# Reading side-chain swaps in an antibody against a DUF7723 protein

The target, a DUF7723 domain-containing protein from Eubacteriales (possibly one domain of it): MKLQDKKKIADEADMIINGYAFTKKEDKVFVVHLESFHHVAVIFHDNIIETNMDEIECQIVLDYYHKNKEFLEKNYAEVL

The starting antibody Fv, heavy and light variable domains: VH: QITLKESGPTLVKPTQTLTLTCTVSGFSVSSYSVHWIRQPPGKALEWLGVIYLLDNKEYNAAFMSRLTITKDNSKNQVVLTMNNMDPVDTATYYCARFIIEDNLFDYWGQGTLVTVSS VL: DIQMTQSPSSLSASVGDRVTITCKASQDIDDYLAWYQQKPGKAPKLLIYDADDRYTGVPDRFSGSGYGTDFTFTISSLQPEDIATYFCQQLYSYPWTFGQGTKLEIK

Structure prediction before any mutation:
Amino acid sequence: MKLQDKKKIADEADMIINGYAFTKKEDKVFVVHLESFHHVAVIFHDNIIETNMDEIECQIVLDYYHKNKEFLEKNYAEVL
Amino acid sequence: QITLKESGPTLVKPTQTLTLTCTVSGFSVSSYSVHWIRQPPGKALEWLGVIYLLDNKEYNAAFMSRLTITKDNSKNQVVLTMNNMDPVDTATYYCARFIIEDNLFDYWGQGTLVTVSS
Amino acid sequence: DIQMTQSPSSLSASVGDRVTITCKASQDIDDYLAWYQQKPGKAPKLLIYDADDRYTGVPDRFSGSGYGTDFTFTISSLQPEDIATYFCQQLYSYPWTFGQGTKLEIK
Repeated sequence: MKLQDKKKIADEADMIINGYAFTKKEDKVFVVHLESFHHVAVIFHDNIIETNMDEIECQIVLDYYHKNKEFLEKNYAEVL
Repeated sequence: QITLKESGPTLVKPTQTLTLTCTVSGFSVSSYSVHWIRQPPGKALEWLGVIYLLDNKEYNAAFMSRLTITKDNSKNQVVLTMNNMDPVDTATYYCARFIIEDNLFDYWGQGTLVTVSS
Repeated sequence: DIQMTQSPSSLSASVGDRVTITCKASQDIDDYLAWYQQKPGKAPKLLIYDADDRYTGVPDRFSGSGYGTDFTFTISSLQPEDIATYFCQQLYSYPWTFGQGTKLEIK
């Protein structure tokens, strides 16, 4: 992953928690670890459905997601 | 060695149900998602769908009414079922492994040509 | 759905020529674009991902560029073994879609 891709991911993220960028895209939340470049996850219906993270990292990411998911669940319809 | 291999019937009649099995080796379907993609003769590839690691599914809306993708982690297999086959569904069917961190398909099966004809 | 429009549909060139193929997306797909080589009767072979990254083992003569909607694939010096169909794929949003391909022939 290139340096310009990192900056773009960080700039466009809906929230950043301890170096994890969370971006809602349609009905999924994409998670990228900004320091490692290679740790990614996809969250759907409050669960990680695809990832290359290990179990410990997955639990950390899910904890961040659940504690902060109101920033992602803000009303899409209200923004329109 | 990472391999994917599609197996199933090569000839089906119109209205019949197609079932194809993708058997993988060298990785687990519990760790990498496998997608189904087809190519009608002389035409562009068409993405059909995916089953994710926790059995969540995503289908191309054009096929979702007659498409089912399932998997068996213990057999390392992903199964495509497509109902009500029509001659326009004649295509080579591929399964392919997706690499989420690179956003790419790194390994494809050899493909299996399925002909839908009377 | 995002449509991928590829041009030209076919191309004839000589060994050593520079070959350029374009792919245009119907909406912004950032750099989520792959290029494939496909020979008759074979599965597609990934050449380029993320618009400009060469996949492992792909020769230097293959390259890609672009961002947003306009993408270019280049073979810097055509070799005899490069006879194939080349096509792009967007991986930005489902359904993932493919260009219709460019058939490359040697004069």

Residues are numbered sequentially along each chain, not by an antibody scheme. All structures here were predicted, and every change in binding was computed from them rather than measured.

The site had two main parts. The heavy chain covered target strands carrying Lys28, Val40, Ile49 and Glu50, while the aspartate-rich loops of the light chain faced the target's N-terminal stretch around Lys2, Asp5 and Lys8. Each variant was built on and compared with the best design so far, called the template.

## 1. Heavy S33Q

With heavy S33Q, computed binding went down sharply. Ser33, in CDR-H1, had hydrogen-bonded to target Glu50, and the variant could not be placed reliably on the target. Glutamine can also donate hydrogen bonds, but was probably too long for this spot.

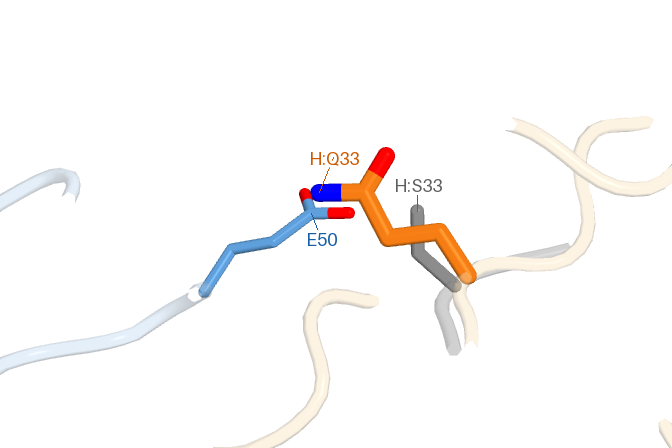
Heavy S33Q laid onto the template's pose near target Glu50, with the old side chain gray, the new one orange and the target blue. Dashes in these pictures mark polar contacts in a single prediction; the text goes by what most predictions agree on, which may be fewer bonds.

## 2. Heavy N56F

The heavy N56F variant ranked far lower. Asn56 of CDR-H2 had rested against target Phe44 and Ile49. Such hydrophobic neighbors might seem to invite a phenylalanine, yet no dependable complex emerged, perhaps because the ring lacked room.

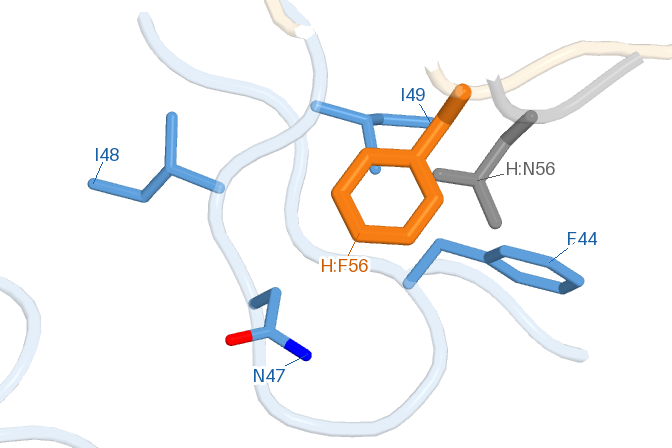
Heavy N56F beside target Phe44, Asn47, Ile48 and Ile49.

## 3. Heavy E58D

Heavy E58D scored above the starting design and became the template. This CDR-H2 residue kept its salt bridge to target Lys28 with a side chain one methylene shorter. Elsewhere, target Lys2 gained a salt bridge from light Asp31 and a backbone hydrogen bond with light Asp50, while light Tyr92 stopped leaning on target Lys25. The shorter acid may have let the whole Fv settle differently.

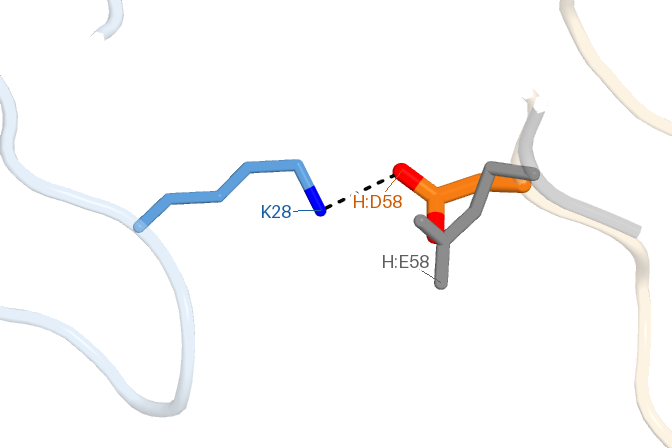
Heavy E58D with target Lys28.

## 4. Heavy Y52W

Predicted binding was much weaker with heavy Y52W. Tyr52, in CDR-H2, had lain against target Lys28, Ile49 and Glu50. Tryptophan left the binding geometry uncertain, suggesting that its larger ring system could not reproduce that fit.

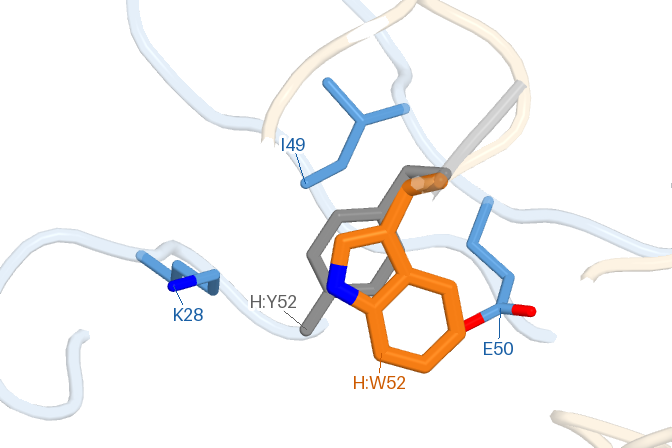
Heavy Y52W laid onto the template's pose, with target Lys28, Ile49 and Glu50.

## 5. Heavy L53N + E101N

Heavy L53N + E101N scored far below the template. Leu53 of CDR-H2 had made a backbone-to-backbone hydrogen bond with target Ile49 and contacted Ile49 and Glu50, while Glu101 of CDR-H3 had touched target Asn52. The variant had no trustworthy placement, and the effects of the two swaps could not be separated.

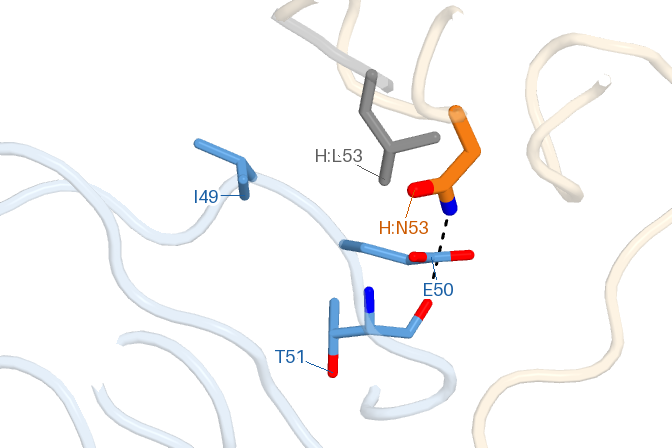
Heavy L53N near target Ile49, Glu50 and Thr51.

## 6. Heavy I100H + E101N

The heavy I100H + E101N variant was expected to be a much weaker binder. Ile100 of CDR-H3 had nestled against target Val40, Glu50 and Thr51, next to heavy Glu101's contact with target Asn52. No reliable complex was predicted. A polar ring may have been a poor substitute for an aliphatic side chain, but E101N could also have been responsible.

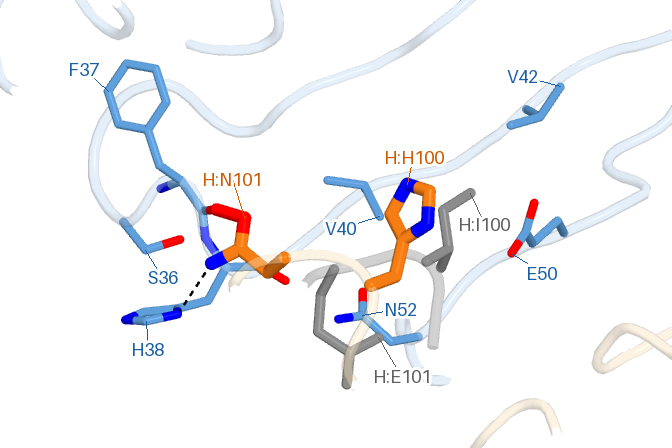
Heavy I100H + E101N among target residues including His38, Val40, Glu50 and Asn52.

## 7. Heavy L53T

Heavy L53T ranked far lower than the template. Thr53 lost the backbone hydrogen bond to target Ile49 and only grazed that strand. Heavy Leu54 gained contact with target Ile48 and Ile49, but heavy Tyr52, Ile100 and Glu101 came away from target Lys28, Thr51 and Asn52, respectively. A short, beta-branched residue seemed to unsettle two loops at once.

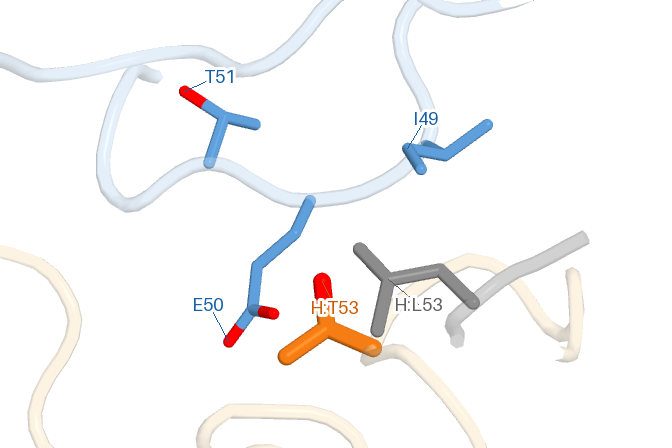
Heavy L53T alongside target Ile49, Glu50 and Thr51.

## 8. Heavy S33Y + Y52Q

Computed binding went down steeply for heavy S33Y + Y52Q. The pair replaced both the serine bonded to target Glu50 and the ring covering target Lys28, Ile49 and Glu50, and the resulting pose was uncertain. Crowding at 33, lost aromatic contact at 52, or both could explain it.

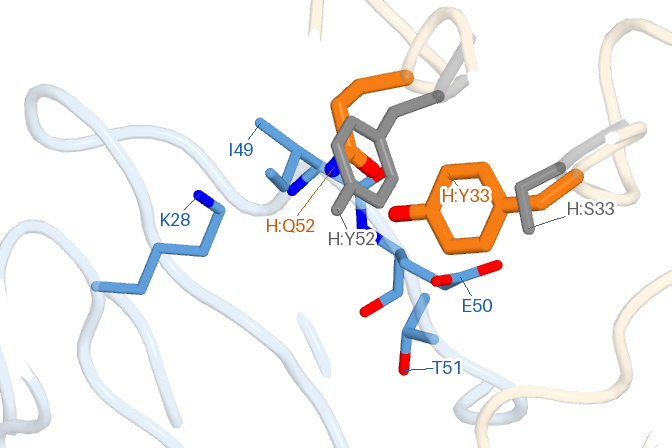
Heavy S33Y + Y52Q laid onto the template's pose, with target Lys28, Ile49, Glu50 and Thr51.

## 9. Light D31S

Predicted binding was stronger with light D31S, which joined heavy E58D in the template. Asp31 of CDR-L1 had formed a salt bridge with target Lys2 but sat near the like charge of target Asp5. Ser31 still touched Lys2 and now hydrogen-bonded to Asp5. Light Asp50 also gained a salt bridge to target Lys2 and a hydrogen bond to the backbone of target Met1, and light Tyr67 met Asp5. Turning a repulsion into a hydrogen bond probably helped these loops close in.

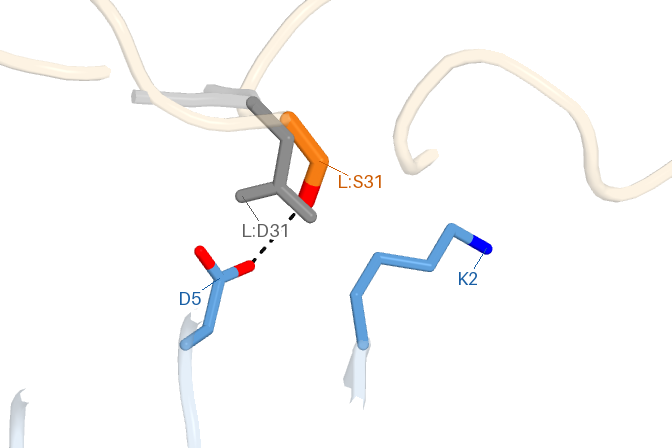
Light D31S with target Lys2 and Asp5.

## 10. Heavy F98N + I100Y

Heavy F98N + I100Y scored far below the new template. In CDR-H3, Phe98 had only brushed target Glu50, whereas Ile100 had sat against target Val40, Glu50 and Thr51. The variant's placement was unreliable. Tyrosine may have been too bulky, or Phe98 may have supported the loop's shape.

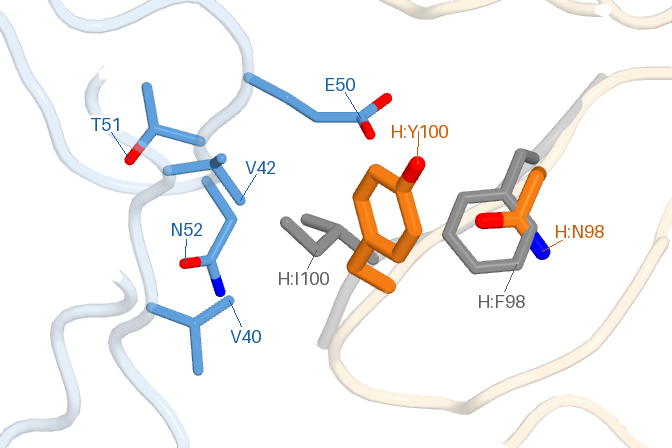
Heavy F98N + I100Y laid onto the template's pose, with target Val40, Val42, Glu50, Thr51 and Asn52.

## 11. Heavy F98H + I100Y

The heavy F98H + I100Y variant ranked far lower. Keeping a ring at 98, near target Glu50, did not restore a dependable complex. Suspicion fell on the shared loss of heavy Ile100 from beside target Val40, although I100Y was never tested alone.

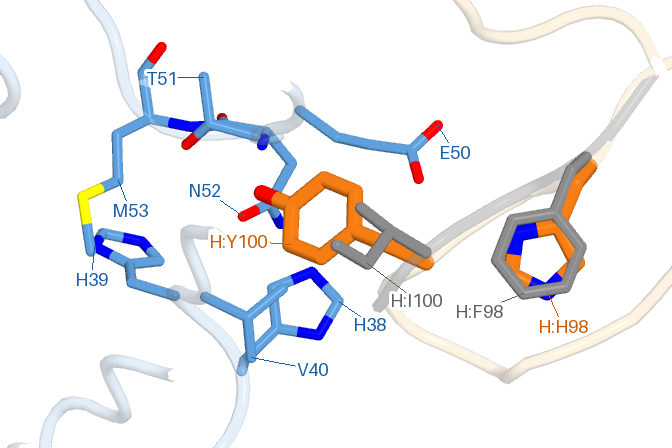
Heavy F98H + I100Y laid onto the template's pose, with target residues including His38, Val40, Glu50 and Thr51.

## 12. Heavy L53V

With heavy L53V, predicted binding was much weaker. Val53 kept the backbone hydrogen bond to target Ile49 but lost leucine's contact with Glu50. Heavy Leu54 picked up target Ile49, while heavy Ile100 left target Thr51 and light Tyr67 left target Asp5. Hydrophobicity alone appeared insufficient, since valine shares threonine's short, branched shape.

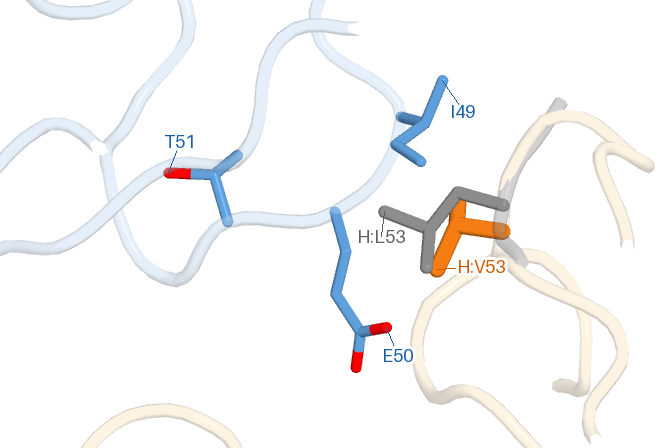
Heavy L53V next to target Ile49, Glu50 and Thr51.

## 13. Heavy D58Y

Heavy D58Y sent computed binding far down. The swap removed the charge that had paired with target Lys28, and no reliable pose remained. Both acids tried here had made that salt bridge, so its loss, perhaps with the added bulk, was a likely cause.

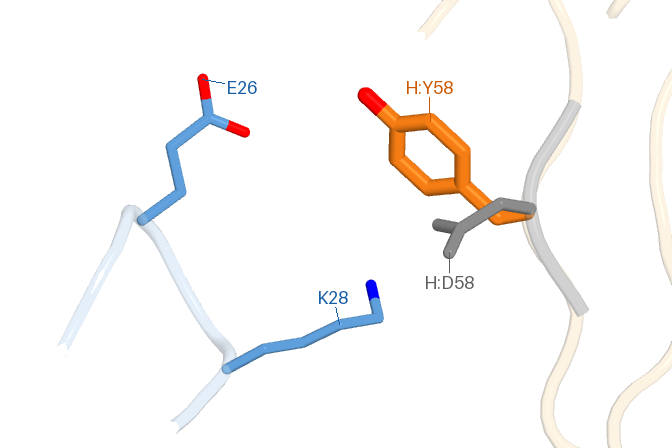
Heavy D58Y laid onto the template's pose, near target Glu26 and Lys28.

## 14. Heavy L53F

The heavy L53F variant scored below the template. Phe53 preserved the backbone hydrogen bond to target Ile49 and the contact with Glu50, and also pressed against Ile49, so the contacts did not explain the decline. The penalty was milder than for valine or threonine, consistent with a need for reach at this position.

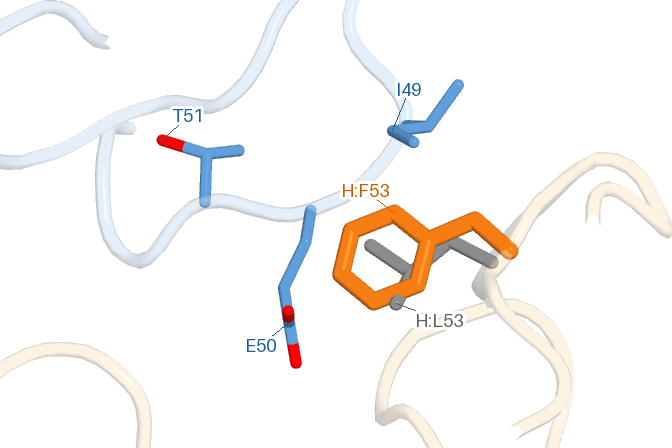
Heavy L53F with target Ile49, Glu50 and Thr51.

## 15. Light S31E

Light S31E was expected to give a weaker binder. Ser31 had touched target Lys2 and hydrogen-bonded to Asp5, whereas Glu31 found no lasting partner. Other contacts shifted both ways: light Tyr92 regained target Lys25 and heavy Ile100 reached target Val42, but light Asp50 lost target Met1 and heavy Asn56 lost target Phe44. As with aspartate, an acid seemed less suited than serine to the neighborhood of Asp5.

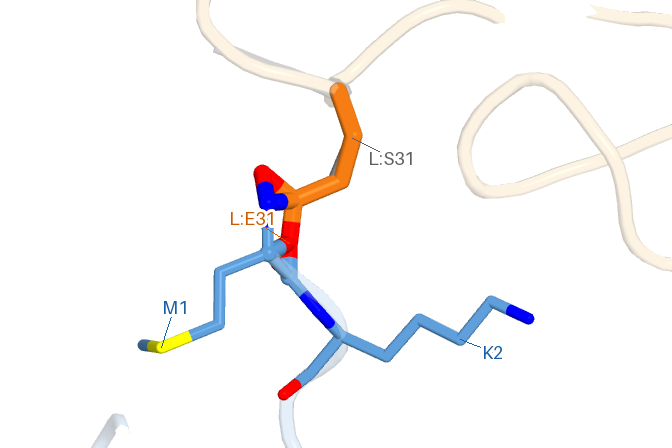
Light S31E near target Met1 and Lys2, with the template laid onto the variant's pose.

## 16. Heavy L54I + light D30S

Heavy L54I + light D30S ranked higher, and both swaps entered the template. In CDR-H2, Leu54 had only skimmed target Asn47, Ile48 and Ile49, while Ile54 settled against Ile49. In CDR-L1, Ser30 gave up aspartate's salt bridge to target Lys8 but replaced a like-charge approach to target Asp5 with a hydrogen bond. Heavy Asn56 lost contact with target Phe44. Closer hydrophobic contact and relief of repulsion were both plausible contributors, and neither swap was isolated.

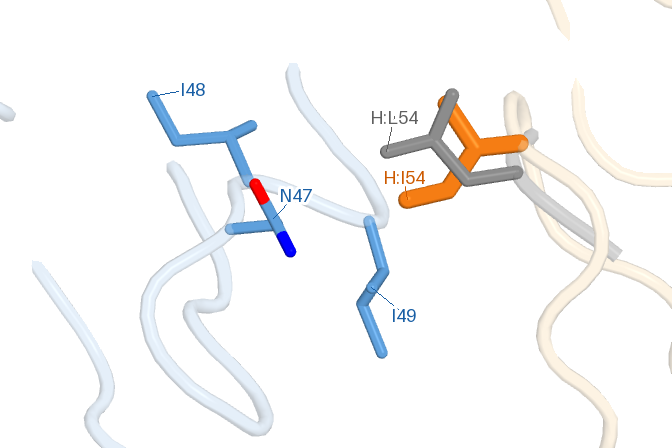
Heavy L54I beside target Asn47, Ile48 and Ile49.

## 17. Heavy Y52F

For heavy Y52F, computed binding went down markedly. Phe52 lay against target Ile49 and Glu50 just as tyrosine had. Heavy Phe98, heavy Ile100 and light Asp28 gained contacts, while light Ser31 lost target Lys2 and light Asp50 lost its hydrogen bond to target Met1. The hydroxyl apparently mattered, though these contacts did not show why.

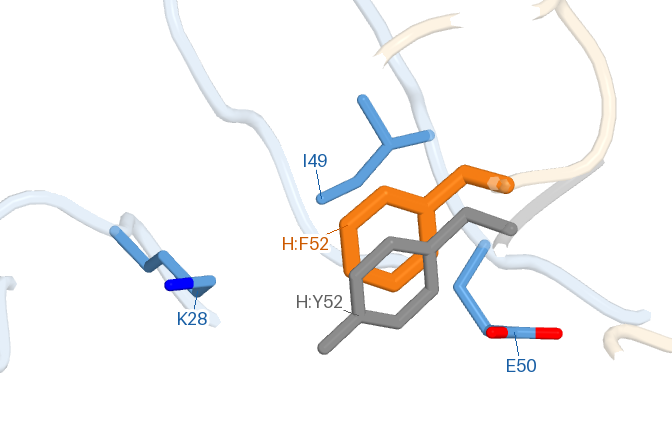
Heavy Y52F with target Lys28, Ile49 and Glu50.

## 18. Heavy E101T

Heavy E101T scored far below the template. Thr101 touched target Asn52 as glutamate had, leaving the drop unexplained by contacts. Glutamate's length or charge may have mattered to CDR-H3.

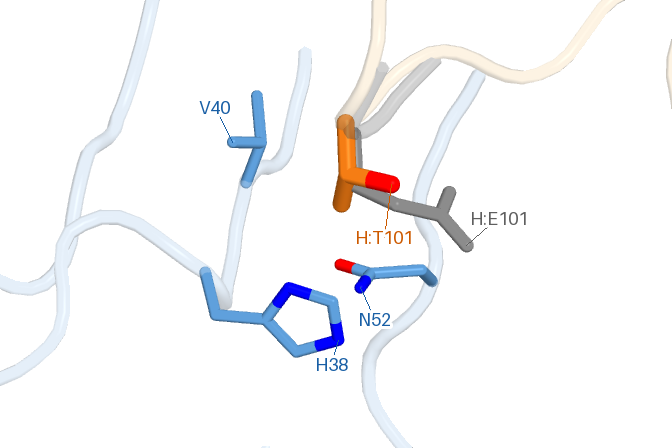
Heavy E101T near target His38, Val40 and Asn52.

## The top-ranked design

Variant 16 was the best overall, combining heavy L54I + E58D with light D30S + D31S. Its predicted binding was far stronger than the starting design's, and its interface was modelled with confidence.

Its sequence: VH: QITLKESGPTLVKPTQTLTLTCTVSGFSVSSYSVHWIRQPPGKALEWLGVIYLIDNKDYNAAFMSRLTITKDNSKNQVVLTMNNMDPVDTATYYCARFIIEDNLFDYWGQGTLVTVSS VL: DIQMTQSPSSLSASVGDRVTITCKASQDISSYLAWYQQKPGKAPKLLIYDADDRYTGVPDRFSGSGYGTDFTFTISSLQPEDIATYFCQQLYSYPWTFGQGTKLEIK

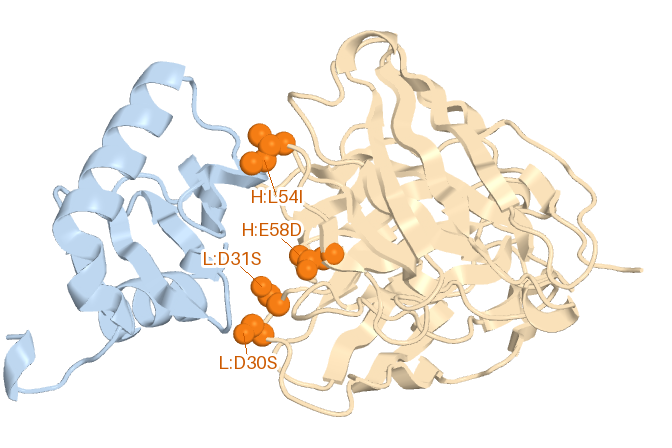
The whole final complex, with the target pale blue, the antibody pale orange and the side chains that differ from the start as orange spheres.

## What this target wants from a binder

Along the target strand bearing Ile49 and Glu50, the predictions favored a close fit from the heavy chain: a small hydrogen-bonding serine at 33, tyrosine at 52, and leucine at 53 with its backbone bonded to Ile49. The best design also set heavy Ile54 and Asn56 against Ile49, heavy Ile100 against target Val40, Glu50 and Thr51, and heavy Glu101 against target Asn52. Opposite target Lys28, an acid at heavy 58 was preferred, aspartate over glutamate.

At the target's N-terminus, the predictions favored matching each charge locally. Light Asp50, Asp52 and Asp53 formed salt bridges with target Lys2, while the neutral hydroxyl-bearing light Ser30, Ser31 and framework Tyr67 hydrogen-bonded to target Asp5.

The predictions disfavored an acid at light 31, bulkier residues at heavy 33, 56 and 58, and short beta-branched ones at heavy 53 and 101. Rings at heavy 100 also fared badly, though they were tried only in paired swaps. Even conservative changes called for caution, since both aromatic replacements for heavy Tyr52 ranked far lower.